# Fitting a minibinder to the PC4 C-terminal domain

The surface this binder covers is a stretch of strands and loops on a transcriptional coactivator p15 (PC4) C-terminal domain-containing protein, where exposed hydrophobic side chains mix with arginines and lysines. The binder is a helical miniprotein of 93 residues. All structures and binding effects here are computed predictions, not measurements.

Target sequence: MTCVLERTEVTLAEIKFEIIENIAVLSESPKGWKKELNLISWNGREPKYDIREWSPEHEKMGKGVTLSDEEVKKLKEALNNIDK

Starting binder: SAAAEAEARELGLSEEELTEHARALISAAKMYGFGGVELSVGMSLRRNALRLFRAWADAGNPAESLYNDLVNIFEDETFARVLKKYMDEFIAQ

A model of the two together, with the target as the first chain:
Amino acid sequence: MTCVLERTEVTLAEIKFEIIENIAVLSESPKGWKKELNLISWNGREPKYDIREWSPEHEKMGKGVTLSDEEVKKLKEALNNIDK
Amino acid sequence: SAAAEAEARELGLSEEELTEHARALISAAKMYGFGGVELSVGMSLRRNALRLFRAWADAGNPAESLYNDLVNIFEDETFARVLKKYMDEFIAQ
Repeated sequence: MTCVLERTEVTLAEIKFEIIENIAVLSESPKGWKKELNLISWNGREPKYDIREWSPEHEKMGKGVTLSDEEVKKLKEALNNIDK
Repeated sequence: SAAAEAEARELGLSEEELTEHARALISAAKMYGFGGVELSVGMSLRRNALRLFRAWADAGNPAESLYNDLVNIFEDETFARVLKKYMDEFIAQ
């Protein structure tokens, strides 16, 4: 039996993302950028909720925030408590 | 080069890690659409980082939001430490 130790160090590389679920388009600018709520896997890691602007077809990303599961639970509670 | 070796030693990185950090910053600049910002693996990691923070600030964003976004995207403790160092330097200027 051979126990092969694979390379465990993750090398920094090009940003890669996969939109697992496009949950909502929150707004769209005149230039076609959309502010979206998505479930995103960054660099192959476990998906997290993400709010950010995206150029058409998600070619470029704008400023955004990635939310932990705990932050999402608190955000949901807070939103349920506002009058909108 | 001797300059790259010195920077790597200062940061506690190998030269390969130094290059990978620079590539990460270049990738971020490309993804955010900062096509006019000159970043390269040929310049120091410090210069790459400070230029990226400058571009971010010129776009009207607080430096901390770039730091937080990239730390969340890359999830790499060494990168976070290095990026924090240069964020703090940028803010202090």

In the starting model, the binder's helix 2 runs from target Leu12 past Ile15 to Phe17 and Met61. Helix 4 and the loop after it meet target Trp42, Arg45, Lys48 and Arg52, while helix 3 and its following loop reach target Lys63. Each round alters the current lead, meaning the best design so far, and is compared with it.

## Around target Leu12, Ile15 and Arg45

Round 1 changes binder Ile73 to Trp and Glu75 to Tyr, and comes out behind in the prediction. On helix 4, the tryptophan touches target Ile15, Trp42 and Met61, as the isoleucine does. In the next loop, the tyrosine rests against target Arg45 but lacks the charge for glutamate's salt bridges to Arg45 and Lys48. Hydrogen bonds also shift, with binder Asn72 gaining some and binder Asn61 letting go of target Lys63. Extra bulk, lost charge or both may be responsible.

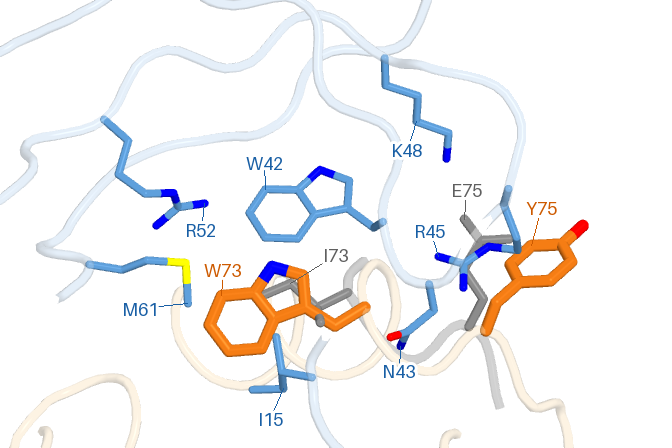
Binder Ile73 to Trp and Glu75 to Tyr, with old side chains gray, new ones orange, and target residues including Trp42, Arg45 and Lys48 blue. Dashes in these pictures mark polar contacts in a single prediction; the description keeps to bonds found in a majority of the models.

In round 2, binder Phe74 to Val and Glu75 to Trp also leave the design behind in the prediction. Phe74, on helix 4, spans target Leu12 and Ile15, whereas the shorter valine reaches only Leu12. The tryptophan lies against target Arg45 without the salt bridges, and binder His21 and Phe79 lose touch with target Leu12. Thinner hydrophobic cover is a plausible cost, though the two changes cannot be separated.

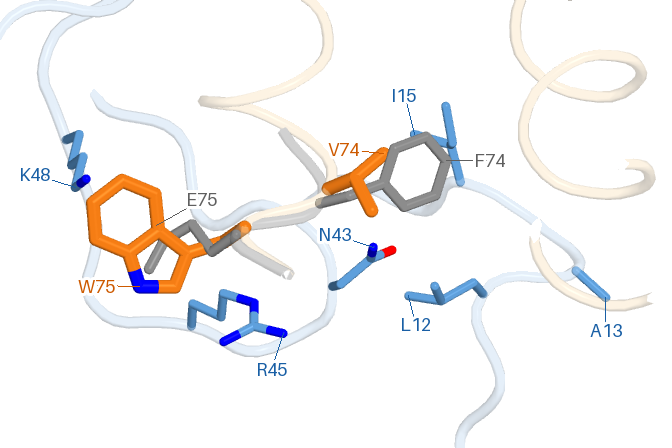
Binder Phe74 to Val and Glu75 to Trp beside target Leu12, Ile15, Arg45 and Lys48.

Round 3 tries binder Ser27 to His and Met31 to Tyr, both on helix 2, and the prediction puts it far behind. In the current lead, Ser27 sits against target Glu14 and hydrogen bonds to the backbone of target Ile15, while Met31 nestles among target Ile15, Phe17 and Met61. The variant has no reliable bound arrangement to inspect. Rigid rings may simply fit poorly where a small hydroxyl and a flexible chain sit.

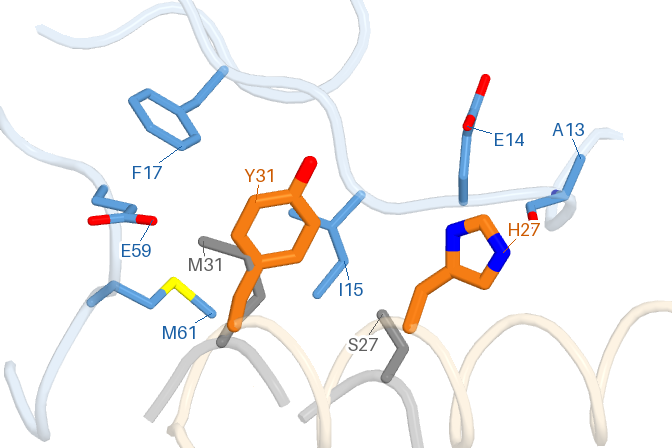
Binder Ser27 to His and Met31 to Tyr near target Glu14, Ile15, Phe17 and Met61.

Binder His21 to Tyr and Asp76 to Ser, in round 4, come out about level in the prediction. The original residues, on helix 2 and in the loop after helix 4, both touch target Leu12, and neither replacement keeps a steady contact. Binder Ala24 also slips off that leucine. These contacts appear to be expendable, but with nothing gained, the starting design remains the current lead.

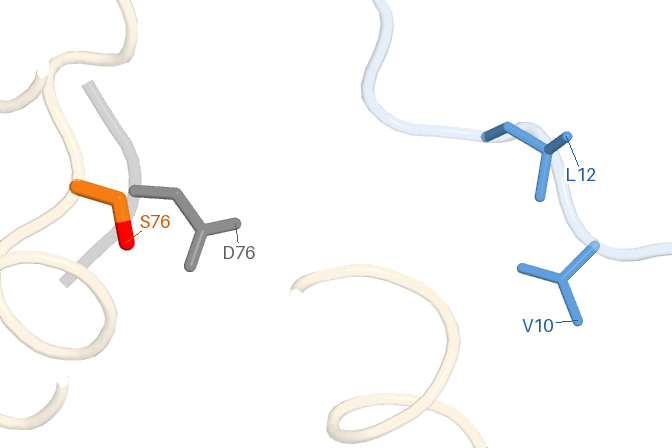
Binder Asp76 to Ser with target Val10 and Leu12.

Round 5 pairs binder Glu20 to Tyr with Glu75 to Ile and falls far behind in the prediction. Glu20 on helix 2 normally leans on target Leu12, and Glu75 pairs with target Arg45 and Lys48. The variant cannot be placed on the target with confidence. Losing two acids against a basic surface could matter, as could the tyrosine's size.

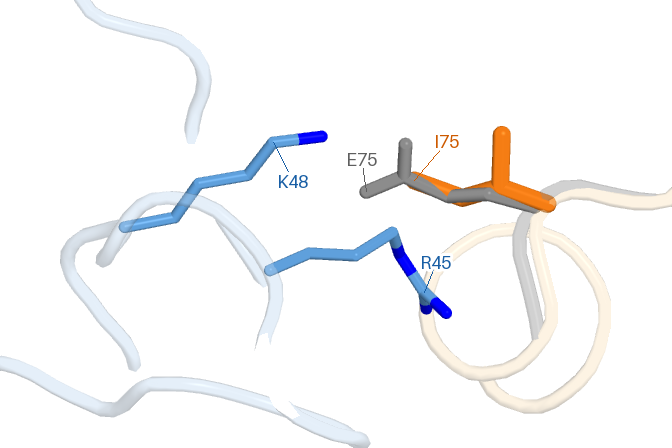
Binder Glu75 to Ile, overlaid on the earlier design's pose, by target Arg45 and Lys48.

## Along binder helix 2

With binder Met31 to Ala and Tyr32 to Gly, round 6 comes out far behind in the prediction. Together the original side chains cover target Ile15, Phe17, Met61 and Gly62, and without them no convincing complex forms. The likely explanation is the loss of hydrophobic surface, perhaps compounded by glycine's tendency to loosen a helix.

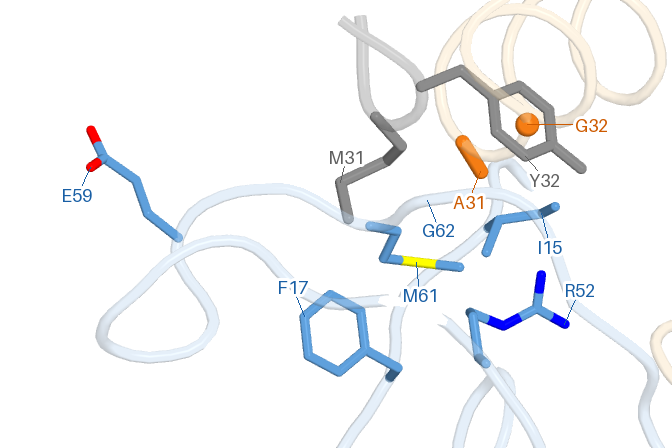
Binder Met31 to Ala and Tyr32 to Gly facing target Ile15, Phe17, Met61 and Gly62.

Round 7 changes binder Glu20 to Ala and Ala59 to Lys, and comes out ahead in the prediction. Where the glutamate presses on target Leu12, the alanine only grazes Val10 and Leu12. Binder position 59, on helix 3, has no steady target contact before or after. The contacts do not explain the gain, although alanine favors helices and spares a greasy patch a nearby charge. Both changes carry forward in the new current lead.

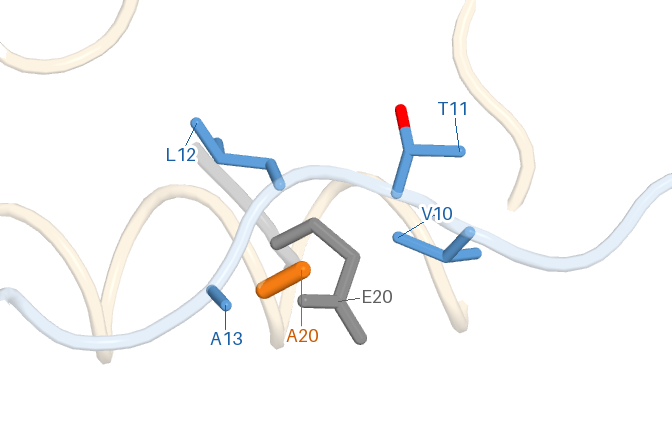
Binder Glu20 to Ala alongside target Val10, Thr11, Leu12 and Ala13.

## Target Arg52 and the neighboring hydrophobic patch

Round 8 brings in binder Asn61 to Glu and Asp69 to Glu, landing far behind in the prediction. Asn61, in the loop after helix 3, touches and hydrogen bonds to target Lys63, but its replacement finds no steady partner. On helix 4, Glu69 keeps the salt bridge to target Arg52 and loses aspartate's hydrogen bond to the backbone of target Gly64. Length may therefore matter as well as charge, though either change could carry the penalty.

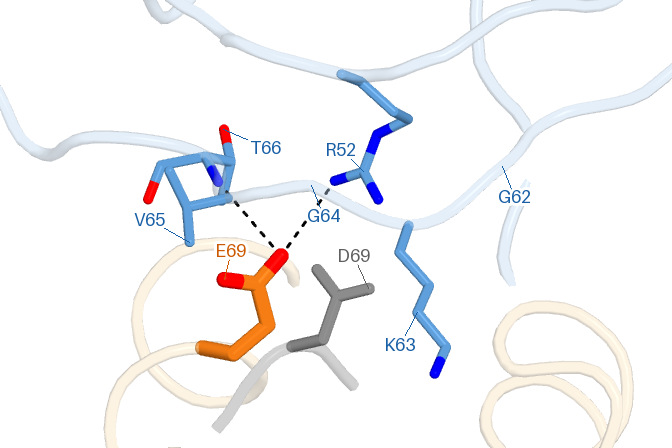
Binder Asp69 to Glu near target Arg52, Lys63 and Gly64.

Binder His21 to Phe and Asp69 to Gln put round 9 far behind in the prediction too. The phenylalanine keeps histidine's contact with target Leu12. The neutral glutamine leaves target Arg52 and Gly64 for Val65 and the backbone of Thr66. Elsewhere, binder Met31 loses target Phe17, and helix 2 loses its backbone hydrogen bonds to target Lys60 and Met61. This suggests that Asp69 helps set how the whole binder sits.

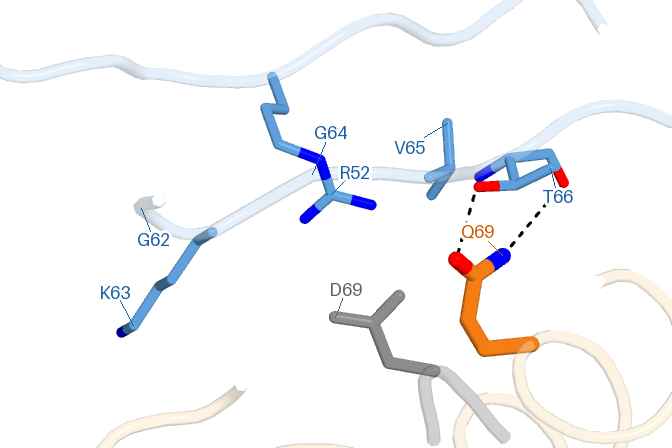
Binder Asp69 to Gln with target Arg52, Gly64, Val65 and Thr66.

For round 10, binder Glu16 to Phe and Ile73 to Lys, the prediction is again far behind the current lead. Glu16 on helix 2 only brushes target Val10, whereas Ile73 is seated against target Ile15 and Trp42. No dependable binding mode emerges. The lysine is the likelier culprit, since it brings a positive charge to a hydrophobic spot with target arginines nearby.

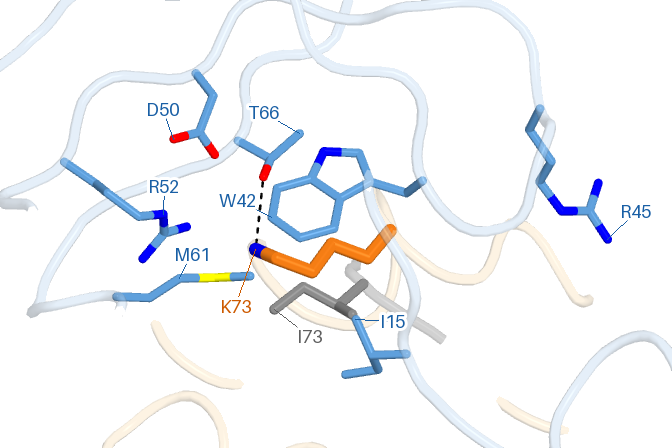
Binder Ile73 to Lys among target Ile15, Trp42, Arg45 and Arg52.

Round 11 takes binder Arg23 to Gln and Phe74 to Ile, and comes out behind in the prediction. On helix 2, a glancing contact with target Glu14 gives way to packing against Ala13. The isoleucine retains phenylalanine's contacts with target Leu12 and Ile15 and its backbone hydrogen bond to Arg45. The contacts leave this result unexplained, though a flat ring may fit better than a branched chain.

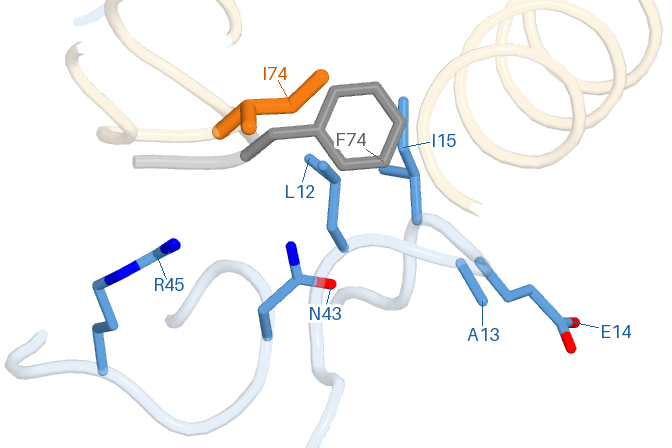
Binder Phe74 to Ile beside target Leu12, Ile15 and Arg45.

In round 12, binder Ala28 to Arg and Asn61 to Leu finish far behind in the prediction. Ala28 on helix 2 lies just within reach of target Ile15, so a long, charged arginine there probably crowds the hydrophobic patch. Leucine's side chain also cannot reproduce asparagine's hydrogen bond to target Lys63. Both explanations are tentative because the variant's placement is uncertain.

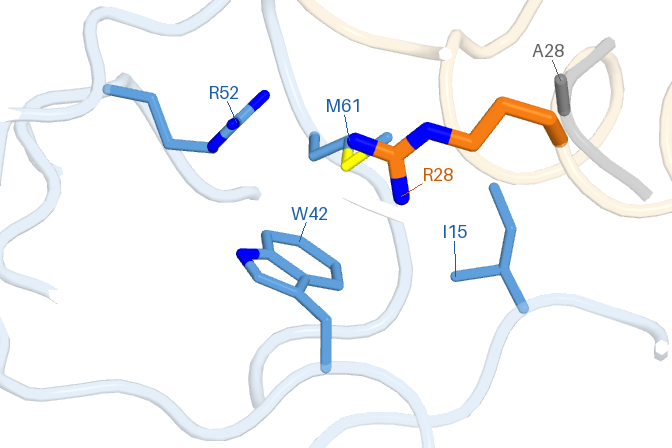
Binder Ala28 to Arg, overlaid on the earlier design's pose, with target Ile15, Trp42, Arg52 and Met61.

Round 13 combines binder Met31 to Glu with Asp69 to His and trails far behind in the prediction. The model settles on no trustworthy complex. In the current lead's arrangement, glutamate would push a charge among target Ile15, Phe17 and Met61, and a mostly neutral histidine would be a poor partner for target Arg52. Either could account for the drop.

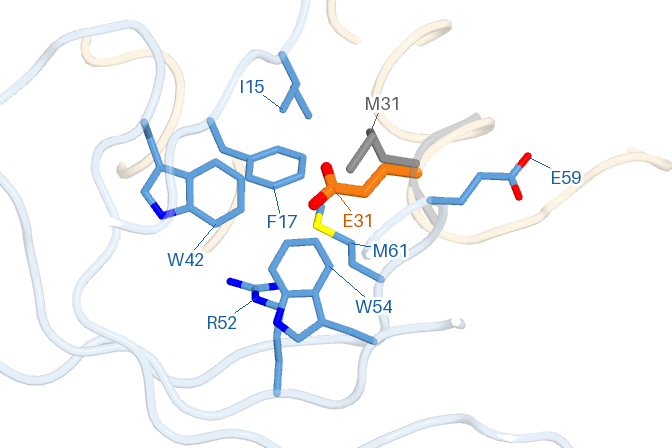
Binder Met31 to Glu, overlaid on the earlier design's pose, near target Ile15, Phe17 and Met61.

Changing binder Asp69 to Tyr and Phe74 to Ser sends round 14 far behind in the prediction. Tyrosine removes the charge facing target Arg52, and serine is small and polar where phenylalanine covers target Leu12 and Ile15. Helix 4 presumably loses both kinds of grip, but there is no reliable bound structure to confirm it.

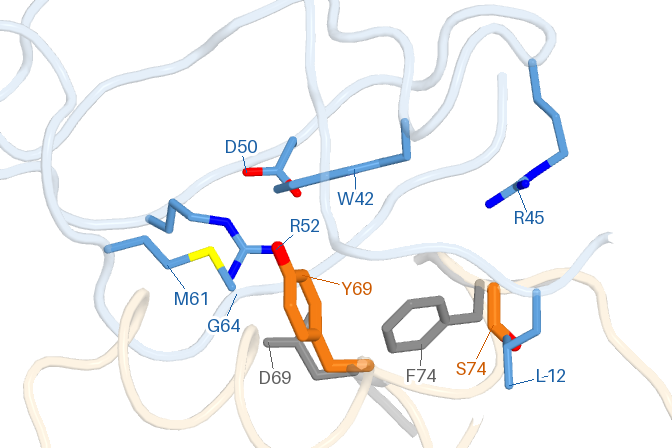
Binder Asp69 to Tyr and Phe74 to Ser, overlaid on the earlier design's pose, with target Leu12, Arg52 and Gly64.

## The target's Lys63 loop and basic rim

Round 15 changes binder Glu17 to Gly and Tyr32 to Ser, and comes out far behind in the prediction. Binder position 17 merely trades a faint contact with target Val10 for one with Glu9. The tyrosine ring lies against target Met61 and Gly62, while serine hardly reaches that loop. Lost packing would agree with round 6, although both rounds also put a glycine into helix 2.

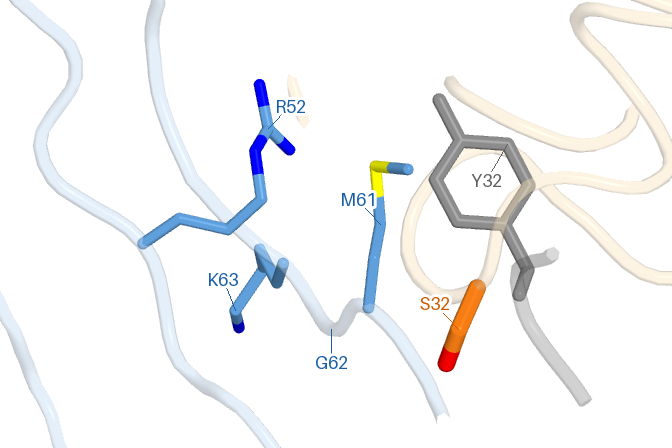
Binder Tyr32 to Ser next to target Met61, Gly62 and Lys63.

Binder Arg47 to Glu and Ser65 to Asp move round 16 ahead in the prediction. On helix 4, the serine only skims target Lys63, whereas the aspartate forms a salt bridge with it. Binder Asn61 stops packing against that lysine, and binder Glu16 settles onto target Val10. Binder position 47, on helix 3, makes no steady target contact either way. The salt bridge is the most visible explanation, but reversing the charge at 47 might also suit this basic surface. Both changes join the current lead.

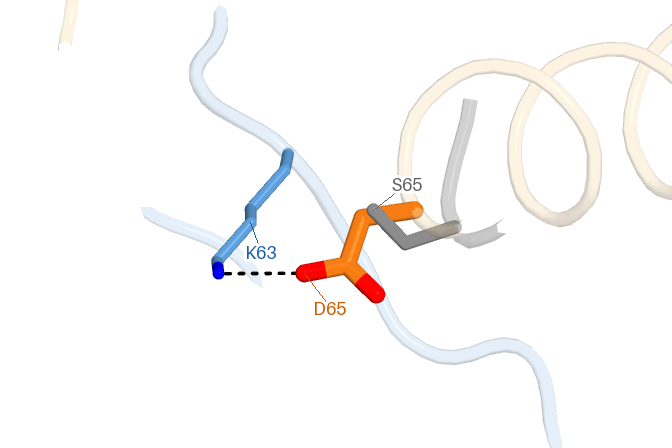
Binder Ser65 to Asp with target Lys63.

Round 17 tests binder Asn61 to Glu with Glu75 to Thr, and the prediction is roughly a tie. Binder Glu61 now forms a salt bridge with target Lys63, which the asparagine only brushes. The threonine stays against target Arg45 but gives up the salt bridges to Arg45 and Lys48. A gain may be offsetting a loss, or neither may matter much. The result also points toward Asp69 to Glu as the problem in round 8, although the backgrounds differ. Neither change is kept.

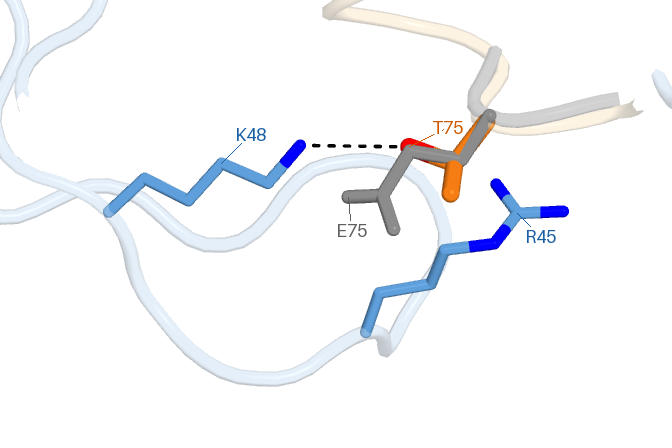
Binder Glu75 to Thr beside target Arg45 and Lys48.

## The interface as a whole

The best design is the one from round 16, which comes out far ahead of the start in the prediction and has a confidently modelled interface. It carries binder Glu20 to Ala, Arg47 to Glu, Ala59 to Lys and Ser65 to Asp.

Final binder: SAAAEAEARELGLSEEELTAHARALISAAKMYGFGGVELSVGMSLRENALRLFRAWADKGNPAEDLYNDLVNIFEDETFARVLKKYMDEFIAQ

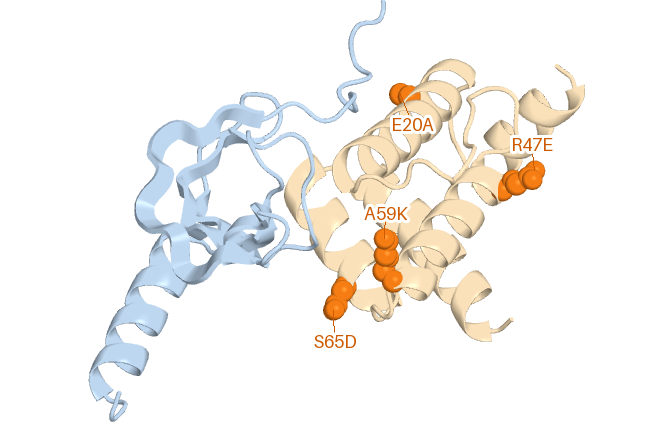
The whole final complex, with the target pale blue, the binder pale orange, and side chains that differ from the start as orange spheres.

The predictions favor a hydrophobic center with closely matched shapes. Binder Met31 and Tyr32 cover the area around target Phe17 and Met61, Ile73 meets target Ile15 and Trp42, and Phe74 spans target Leu12 and Ile15. Small residues at binder positions 27 and 28 appear to let helix 2 lie close, and alanine is accepted at 20.

Around that center, they favor acids facing the target's basic residues: binder Asp69 for target Arg52 and binder Asp65 for target Lys63. Binder Glu75 pairs with target Arg45 and Lys48 but seems more negotiable, as do binder His21 and Asp76.

Every round makes two changes, so these preferences for single positions remain inferences. Within that limit, the predictions argue against adding charge or bulk to the center, shrinking the binder's Met31, Tyr32 or Phe74, and replacing its Asp69, even with glutamate.